How does a binder grip a surface that mixes exposed acids with small nonpolar patches? Carboxylates need polar partners to make up for the water they lose, while hydrocarbon favors a close, greasy fit. Such a site lies across helices and loops of our target, a tyrosine specific protein phosphatases domain-containing protein from Actinomycetota, possibly represented here by a single domain.

Target sequence: MSTWFRTYGFADVLDGLLIGAYPLDAEDVAMLEWVGVQRILNLVEDREYDFAQRGVIESALADAGIQECRLALTDYGGLSPDELEAAVQAVLAWLEEGLRTYVHCRAGWQRSAAVAAGVIALRDGIDIDDALAAVQRRKPSADPLPHQREDLRRWWEGRKPATRPRADGAR

Starting nanobody: EVQLVESGGGQVETGGSLRLSCQASGSTISSYNMAWFRQRPGKEREFVATITASRGLTTYGSSVKGRFTISRDNAKSTVYLQMNSLKPEDTAVYYCYAFKGDTSSWGQGTQVTVSS

In silico complex, binder last:
């Protein structure tokens, strides 16, 4: 494993959902394969990568049979409601198919933690702040920035409550 | 910090073979992941193959998989690219690349020309 991947690591935050650092070489990808990752939601921006680094990782993912979807979120930036919704729904769709899913940003501390909190809140029907606390219990380094926490709350409050299921034919 | 010099390029007919070498100096390569990239005429530089420092795991670009083999000899500070079943589209400048975390280095490149 690369020093970065060993240092920042990854963790299961929900059954079938992991968050963590971005892989830097083929051994980091082999570790993700070994732990059974089948899908990656990659939140890293293009400008955070060297093109040579991307070429190495893309080929390693292909060899491992791991499908990657890129949905770049601004490093240290705000989390738009549309981007949060897209990220959370992509993860939920894979989890519903029984696919082990890895959500990563650069270090696995901020962007991926916010997305994982959204997934837990919707899946478990709990408040978004409690969902983030659940992420942090499994990965203590998970620490979205204050403005990212506010964006996450705003996204959550702008949705219908996840704990009130719709009956068939309701509306 | 690590300096890389490629050699073994040249002209070869379709179906032929070449072996490229990448000699490192200024540092040992034992802790570096090594890779080959190429730049075809009018194209951007693209990934060809990599071999990791730790366990020697290899991966290949889809267009060369099964035809090319990357290997390393840490005692000689050398990385090789064995190229078999060469095609005209393999004509490119081939670059050696060394990386470890945020540290990386490129070679100057060696020309491979595959004729019909």
């Amino acid at each position: 494993m690369s020093t970065w991947f060993r240092t920042y690591g990854f963790a299961d935050v929900l059954d079938g959902l992991l968050i963590g650092a971005y892989p830097l070489d083929a051994e980091d990808v082999a570790m993700l394969e070994w732990v059974g990752v089948q899908r990656i939601l990659n939140l890293v921006e293009d400008r955070e990568y060297d093109f040579a680094q991307r070429g190495v990782i893309e080929s390693a993912l292909a060899d491992a049979g791991i499908q990657e979807c890129r949905l770049a979120l601004t490093d240290y930036g705000g989390l738009s409601p549309d981007e949060l919704e897209a990220a959370v729904q992509a993860v939920l769709a894979w989890l519903e198919e029984g696919l082990r899913t890895y959500v990563h940003c650069r270090a696995g501390w901020q962007r991926s933690a916010a997305v994982a909190a959204g997934v837990i809140a919707l899946r478990d029907g709990i408040d978004i702040d409690d969902a983030l606390a659940a992420v942090q219990r499994r990965k203590p380094s998970a620490d979205p920035l204050p403005h990212q926490r506010e964006d996450l709350r705003r996204w959550w409050e702008g949705r219908k409550p996840a704990t009130r299921p719709r009956a068939d034919g309701a509306r | 910090e690590v300096q890389l010099v490629e050699s073994g390029g040249g002209q070869v007919e379709t179906g032929g073979s070449l072996r490229l070498s990448c000699q490192a100096s200024g540092s040992t390569i034992s802790s570096y992941n090594m890779a080959w990239f190429r730049q075809r005429p009018g194209k951007e530089r693209e990934f060809v193959a990599t071999i990791t420092a730790s366990r020697g795991l290899t991966t290949y670009g889809s267009s060369v998989k099964g035809r090319f083999t990357i290997s390393r000899d840490n005692a000689k500070s050398t990385v090789y690219l064995q190229m078999n079943s060469l095609k005209p589209e393999d004509t490119a400048v081939y670059y050696c690349y060394a990386f470890k975390g945020d540290t990386s280095s490129w070679g100057q490149g060696t020309q491979v020309t595959v004729s019909s």

Numbering is sequential along each chain and follows no antibody scheme. All structures and changes in binding are computed, and none is confirmed by measurement.

At the start, the nanobody's CDR1 and CDR2 loops meet the target's D25 and E27. Its framework and CDR3 cover nonpolar surface around target F51, A52 and V56, and framework K65 forms a salt bridge with target D63. Each variant is compared with the baseline, the best design so far, and every replacement is in the binder.

What does Y97R do in CDR3?

Prediction: The variant ranks far worse. Binder Y97 rests against target A52, whereas with arginine the nanobody cannot be placed reliably. A long, charged side chain may be a poor neighbor for alanine's methyl group. Tyrosine stays.

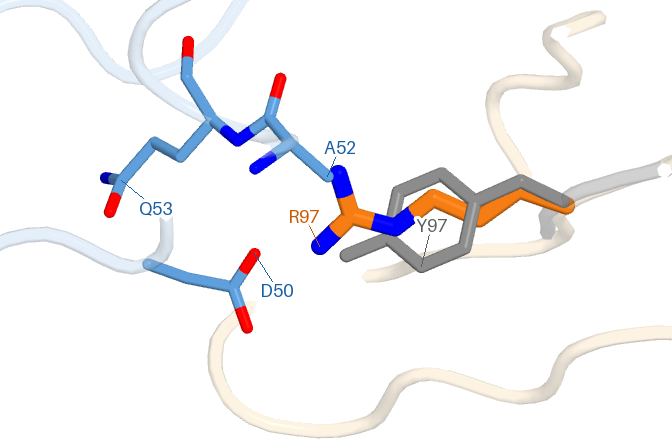
Y97R overlaid on the earlier pose near target D50, A52 and Q53, with the old side chain gray, the new one orange and target residues blue. Each close-up shows one of several predicted models, with close polar atoms joined by dashes; the text follows the consensus of the predictions, so the two can differ.

How do N33K in CDR1 and R55E in CDR2 fare together?

Prediction: The pair brings a large predicted loss and is dropped. Binder N33 hydrogen-bonds to target D25, and binder R55 lies against target E27, bonding through the backbone. The variant's pose is uncertain. Lysine may be too long, or glutamate may repel E27, but the effects cannot be separated.

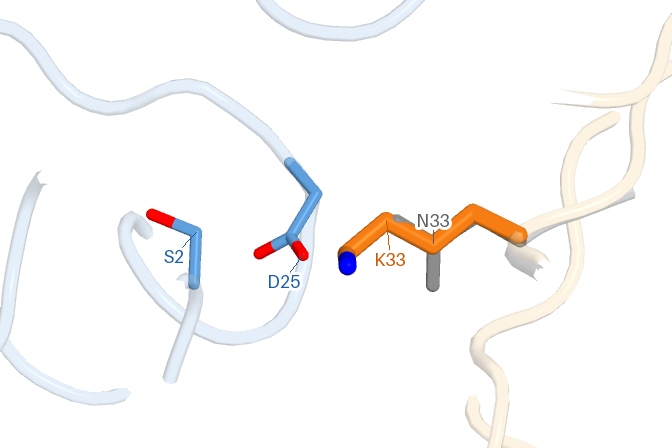
N33K overlaid on the earlier pose, with target S2 and D25.

What about R55K alone?

Prediction: This variant ranks worse, so arginine remains. No dependable pose shows whether the contacts with target E27 survive. Since lysine is also a cation, positive charge alone seems insufficient here.

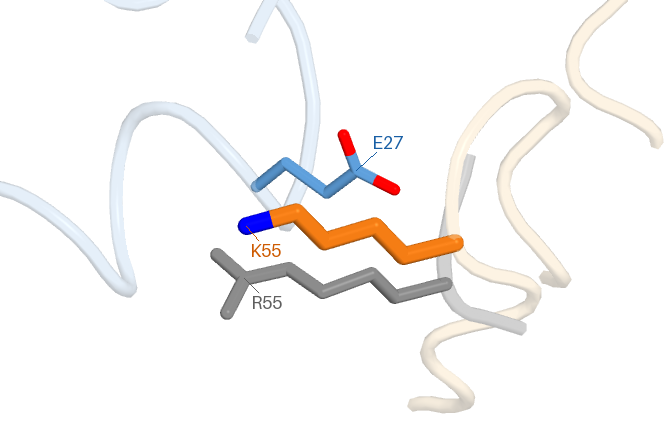
R55K with target E27.

What follows from K100E, a charge reversal in CDR3?

Prediction: The replacement is predicted to stabilize the complex, and the variant becomes the baseline. The lysine has no consistent partner, while the glutamate hydrogen-bonds to target T3. A carboxylate is a good acceptor, so this new bond plausibly contributes.

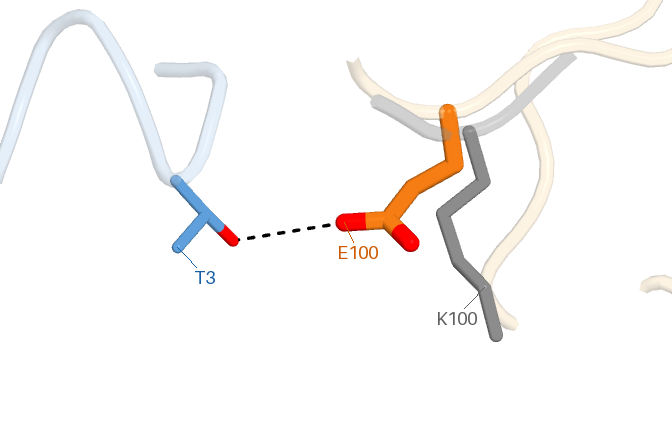
K100E with target T3.

Next door, how does F99L fare?

Prediction: It ranks far worse and is discarded. Binder F99 leans on target V56, but the leucine variant has no clear docking position. Leucine is also nonpolar, suggesting that the ring's size or flat shape matters.

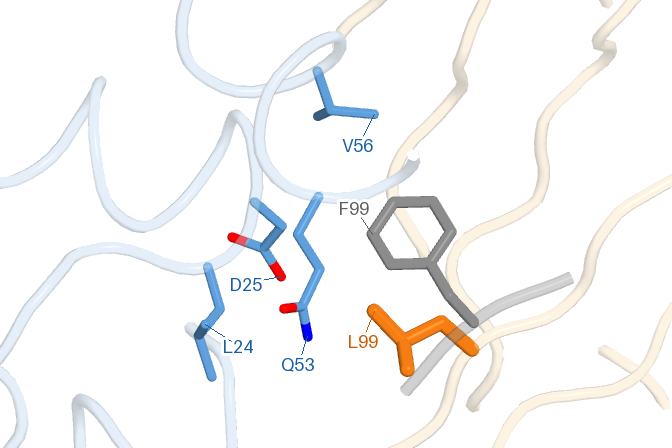
F99L with target L24, D25, Q53 and V56.

What is the effect of T59D in CDR2?

Prediction: A large predicted loss leaves threonine in place. Binder T59 sits against target S59 and A60, and with aspartate the binding arrangement becomes uncertain. A carboxylate here may be costly to strip of water, and could repel nearby target D63.

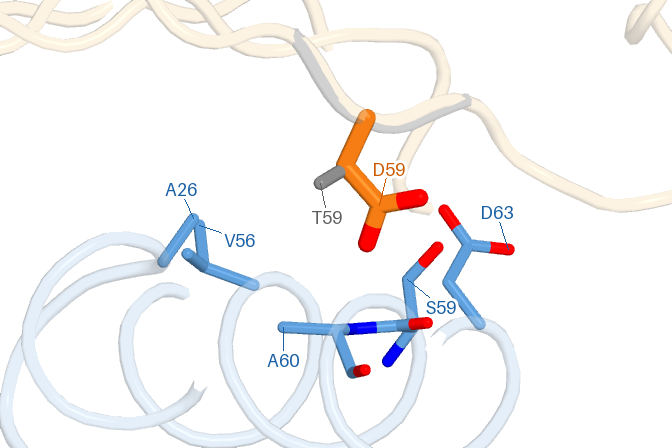
T59D overlaid on the earlier pose, with target A26, V56, S59, A60 and D63.

Back in CDR3, what does F99P do?

Prediction: Proline is predicted to destabilize the complex greatly and is not kept. The phenylalanine that meets target V56 is gone, and no trustworthy pose emerges. Like leucine, proline lacks an aromatic face, and it may also distort the backbone.

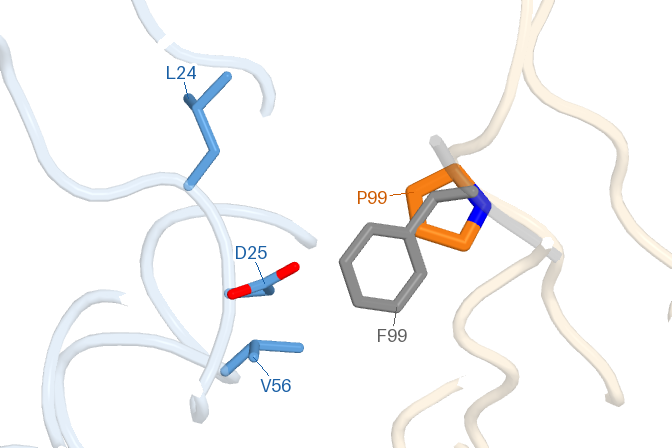
F99P overlaid on the earlier pose, with target L24, D25 and V56.

How does N33T compare in CDR1?

Prediction: It ranks about the same, so asparagine stays. Threonine keeps the hydrogen bond to target D25 and nestles against it, suggesting that either small donor serves. Binder L57 gains contact with target A26, and binder T59 with target D63, also bonding to target S59. Binder E100, however, loses its bond to target T3.

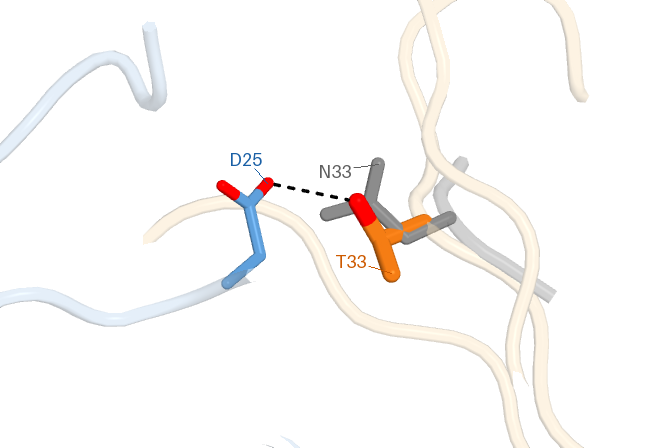
N33T with target D25.

What happens with L57F in CDR2?

Prediction: The result is a predicted loss, and leucine is retained. Leucine touches target E27, while phenylalanine spreads across A26, E27 and A30, and binder F99 gains contact with target D25. These contacts do not explain the result: covering more surface need not improve a design.

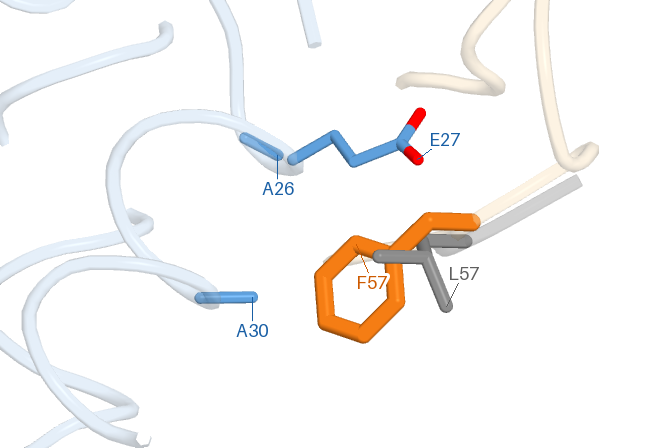
L57F with target A26, E27 and A30.

And F99Y in CDR3?

Prediction: This variant ranks far better and becomes the baseline. Tyrosine keeps the ring against target V56 and also meets target D25. Binder T59 and E100 gain hydrogen bonds to the backbones of target S59 and T3, respectively, while binder Y97 loses one to target D50. The new hydroxyl shows no bond of its own, so the benefit may be indirect.

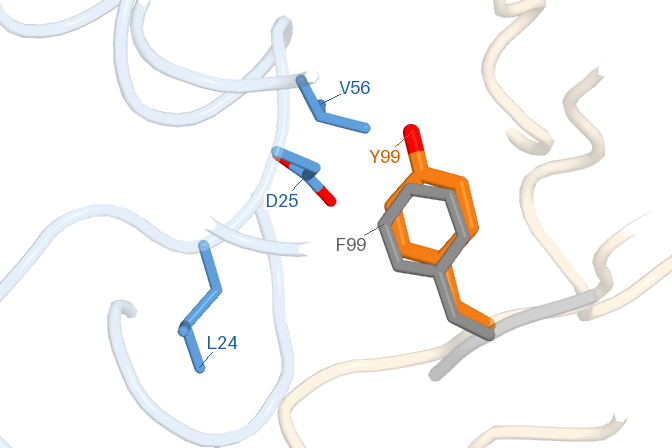
F99Y with target L24, D25 and V56.

What does G101Y do farther along the loop?

Prediction: It is predicted to destabilize the complex substantially, so glycine stays. The glycine only grazes target S2, L24 and Q53. Tyrosine reaches target W4 and L24, and binder T50 gains contact with target V56. Yet binder E100 loses its bonds to target T3, and binder D102 its salt bridge to target R106. The added bulk probably displaces these neighbors.

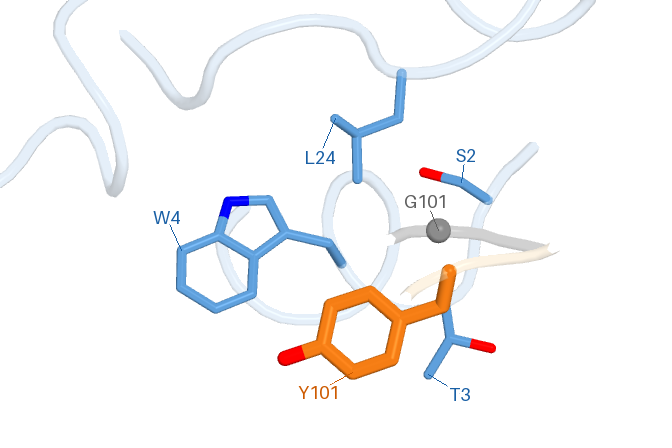
G101Y with target S2, T3, W4 and L24.

Returning to CDR2, how does R55T fare?

Prediction: The variant ranks worse and is set aside. Threonine preserves arginine's contacts with target E27 and adds a hydrogen bond to it, while binder L57 gains contact with target A26. Nothing in these contacts accounts for the predicted loss.

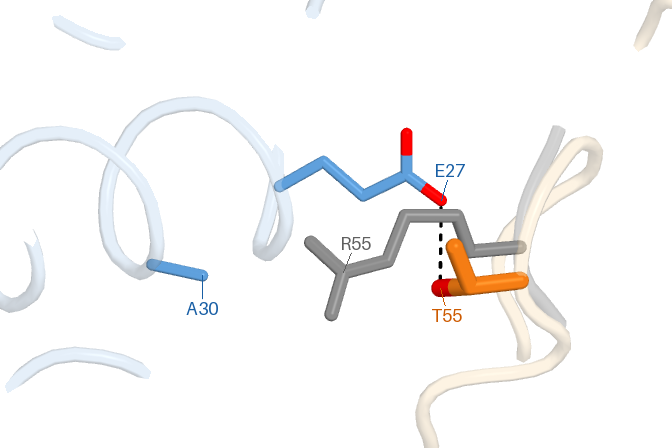
R55T with target E27 and A30.

What comes of combining R55M in CDR2 with Y97Q in CDR3?

Prediction: Together they yield a predicted gain, and both enter the baseline. Methionine keeps the backbone bond and close fit to target E27 without a charge, and binder S54 adds a backbone bond to that residue. At binder position 97, contact with target A52 gives way to a hydrogen bond with target Q53, a natural pairing of amides. Binder F37 and R45 lose touch with target F51, and binder T59 loses its bond to the target S59 backbone. Neither replacement is tested alone, so neither can take the credit.

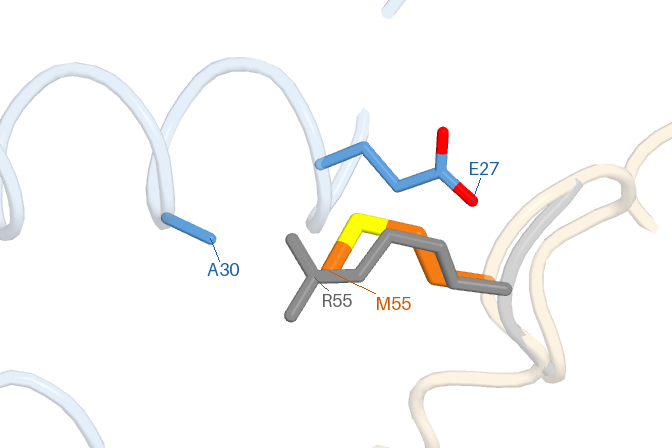
R55M with target E27 and A30.

What does S104R do in CDR3?

Prediction: The ranking is essentially unchanged, and serine stays. Serine just skims target D50, whereas arginine lies along target Q53 and hydrogen-bonds to it. Binder T59 also bonds to target D63 and the target S59 backbone. The extra bonds may only repay the cost of dehydrating polar groups and fixing a flexible chain.

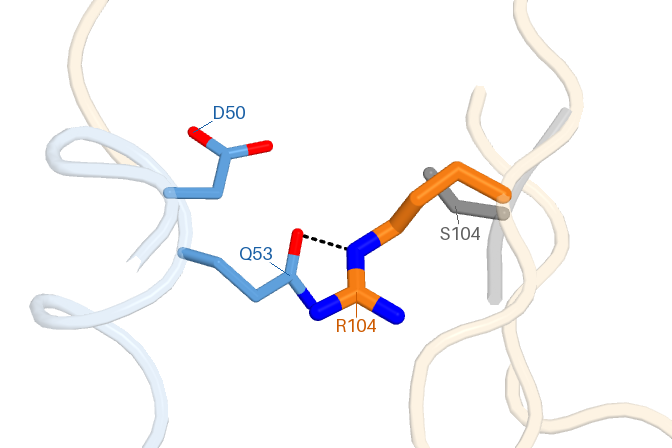
S104R with target D50 and Q53.

What happens on reverting with Y99F?

Prediction: It ranks about level with the baseline, which keeps tyrosine. In this background the tyrosine only brushes target L24, D25, Q53 and V56, while phenylalanine rests on D25. The hydroxyl now seems dispensable, so its earlier advantage may depend on the surrounding residues.

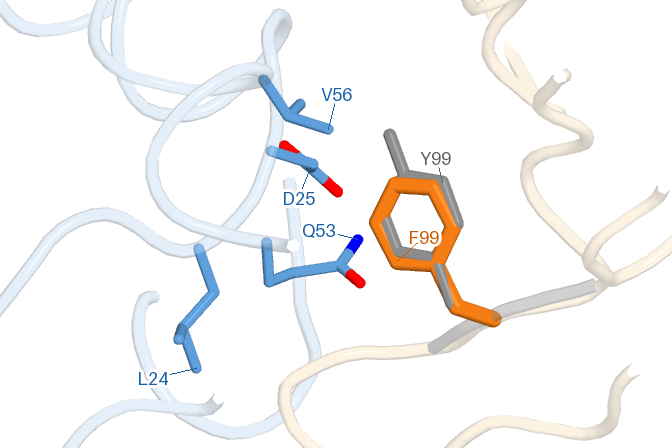
Y99F with target L24, D25, Q53 and V56.

How does Y99K fare at the same position?

Prediction: Lysine brings a large predicted loss and is not adopted. The tyrosine's light contacts give way to an unresolved pose, even though target D25 offers an opposite charge nearby. As with leucine and proline, the missing aromatic ring is a likely reason.

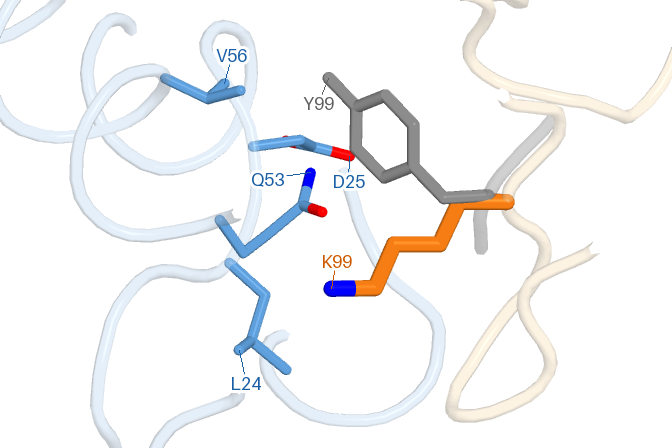
Y99K overlaid on the earlier pose, with target L24, D25, Q53 and V56.

The best design overall carries R55M, Y97Q, F99Y and K100E. It ranks far better than the start, and its interface is predicted with confidence.

Final nanobody: EVQLVESGGGQVETGGSLRLSCQASGSTISSYNMAWFRQRPGKEREFVATITASMGLTTYGSSVKGRFTISRDNAKSTVYLQMNSLKPEDTAVYYCQAYEGDTSSWGQGTQVTVSS

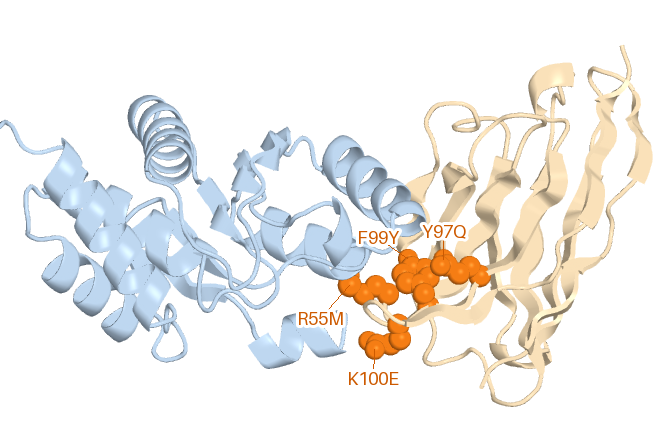
The final complex, with the target pale blue, the binder pale orange and side chains that differ from the start as orange spheres.

So what does this target want from a binder? In CDR3, the predictions favor an aromatic ring at 99, glutamate at 100 to bond with target T3, and glycine at 101, which appears to let binder D102 pair with target R106. A neutral glutamine at binder 97, facing target Q53, is favored in combination with methionine at binder 55.

Around the target's acids, the predictions favor a small donor at binder 33 for D25, and a snug fit with hydrogen bonds for E27, supplied by binder T52, S54, M55 and L57. Binder T59 suits target S59 and A60. The framework, never varied here, completes the modelled interface: binder F37 and W106 cover target A52, binder F47 covers target G55, V56 and S59, and binder K65 pairs with target D63.

The predictions disfavor arginine at binder 97, aspartate at 59, lysine or threonine at 55, rings at 57 or 101, and leucine, proline or lysine at 99. Acidic as the site is, neither added positive charge nor added contact reliably brings a predicted gain.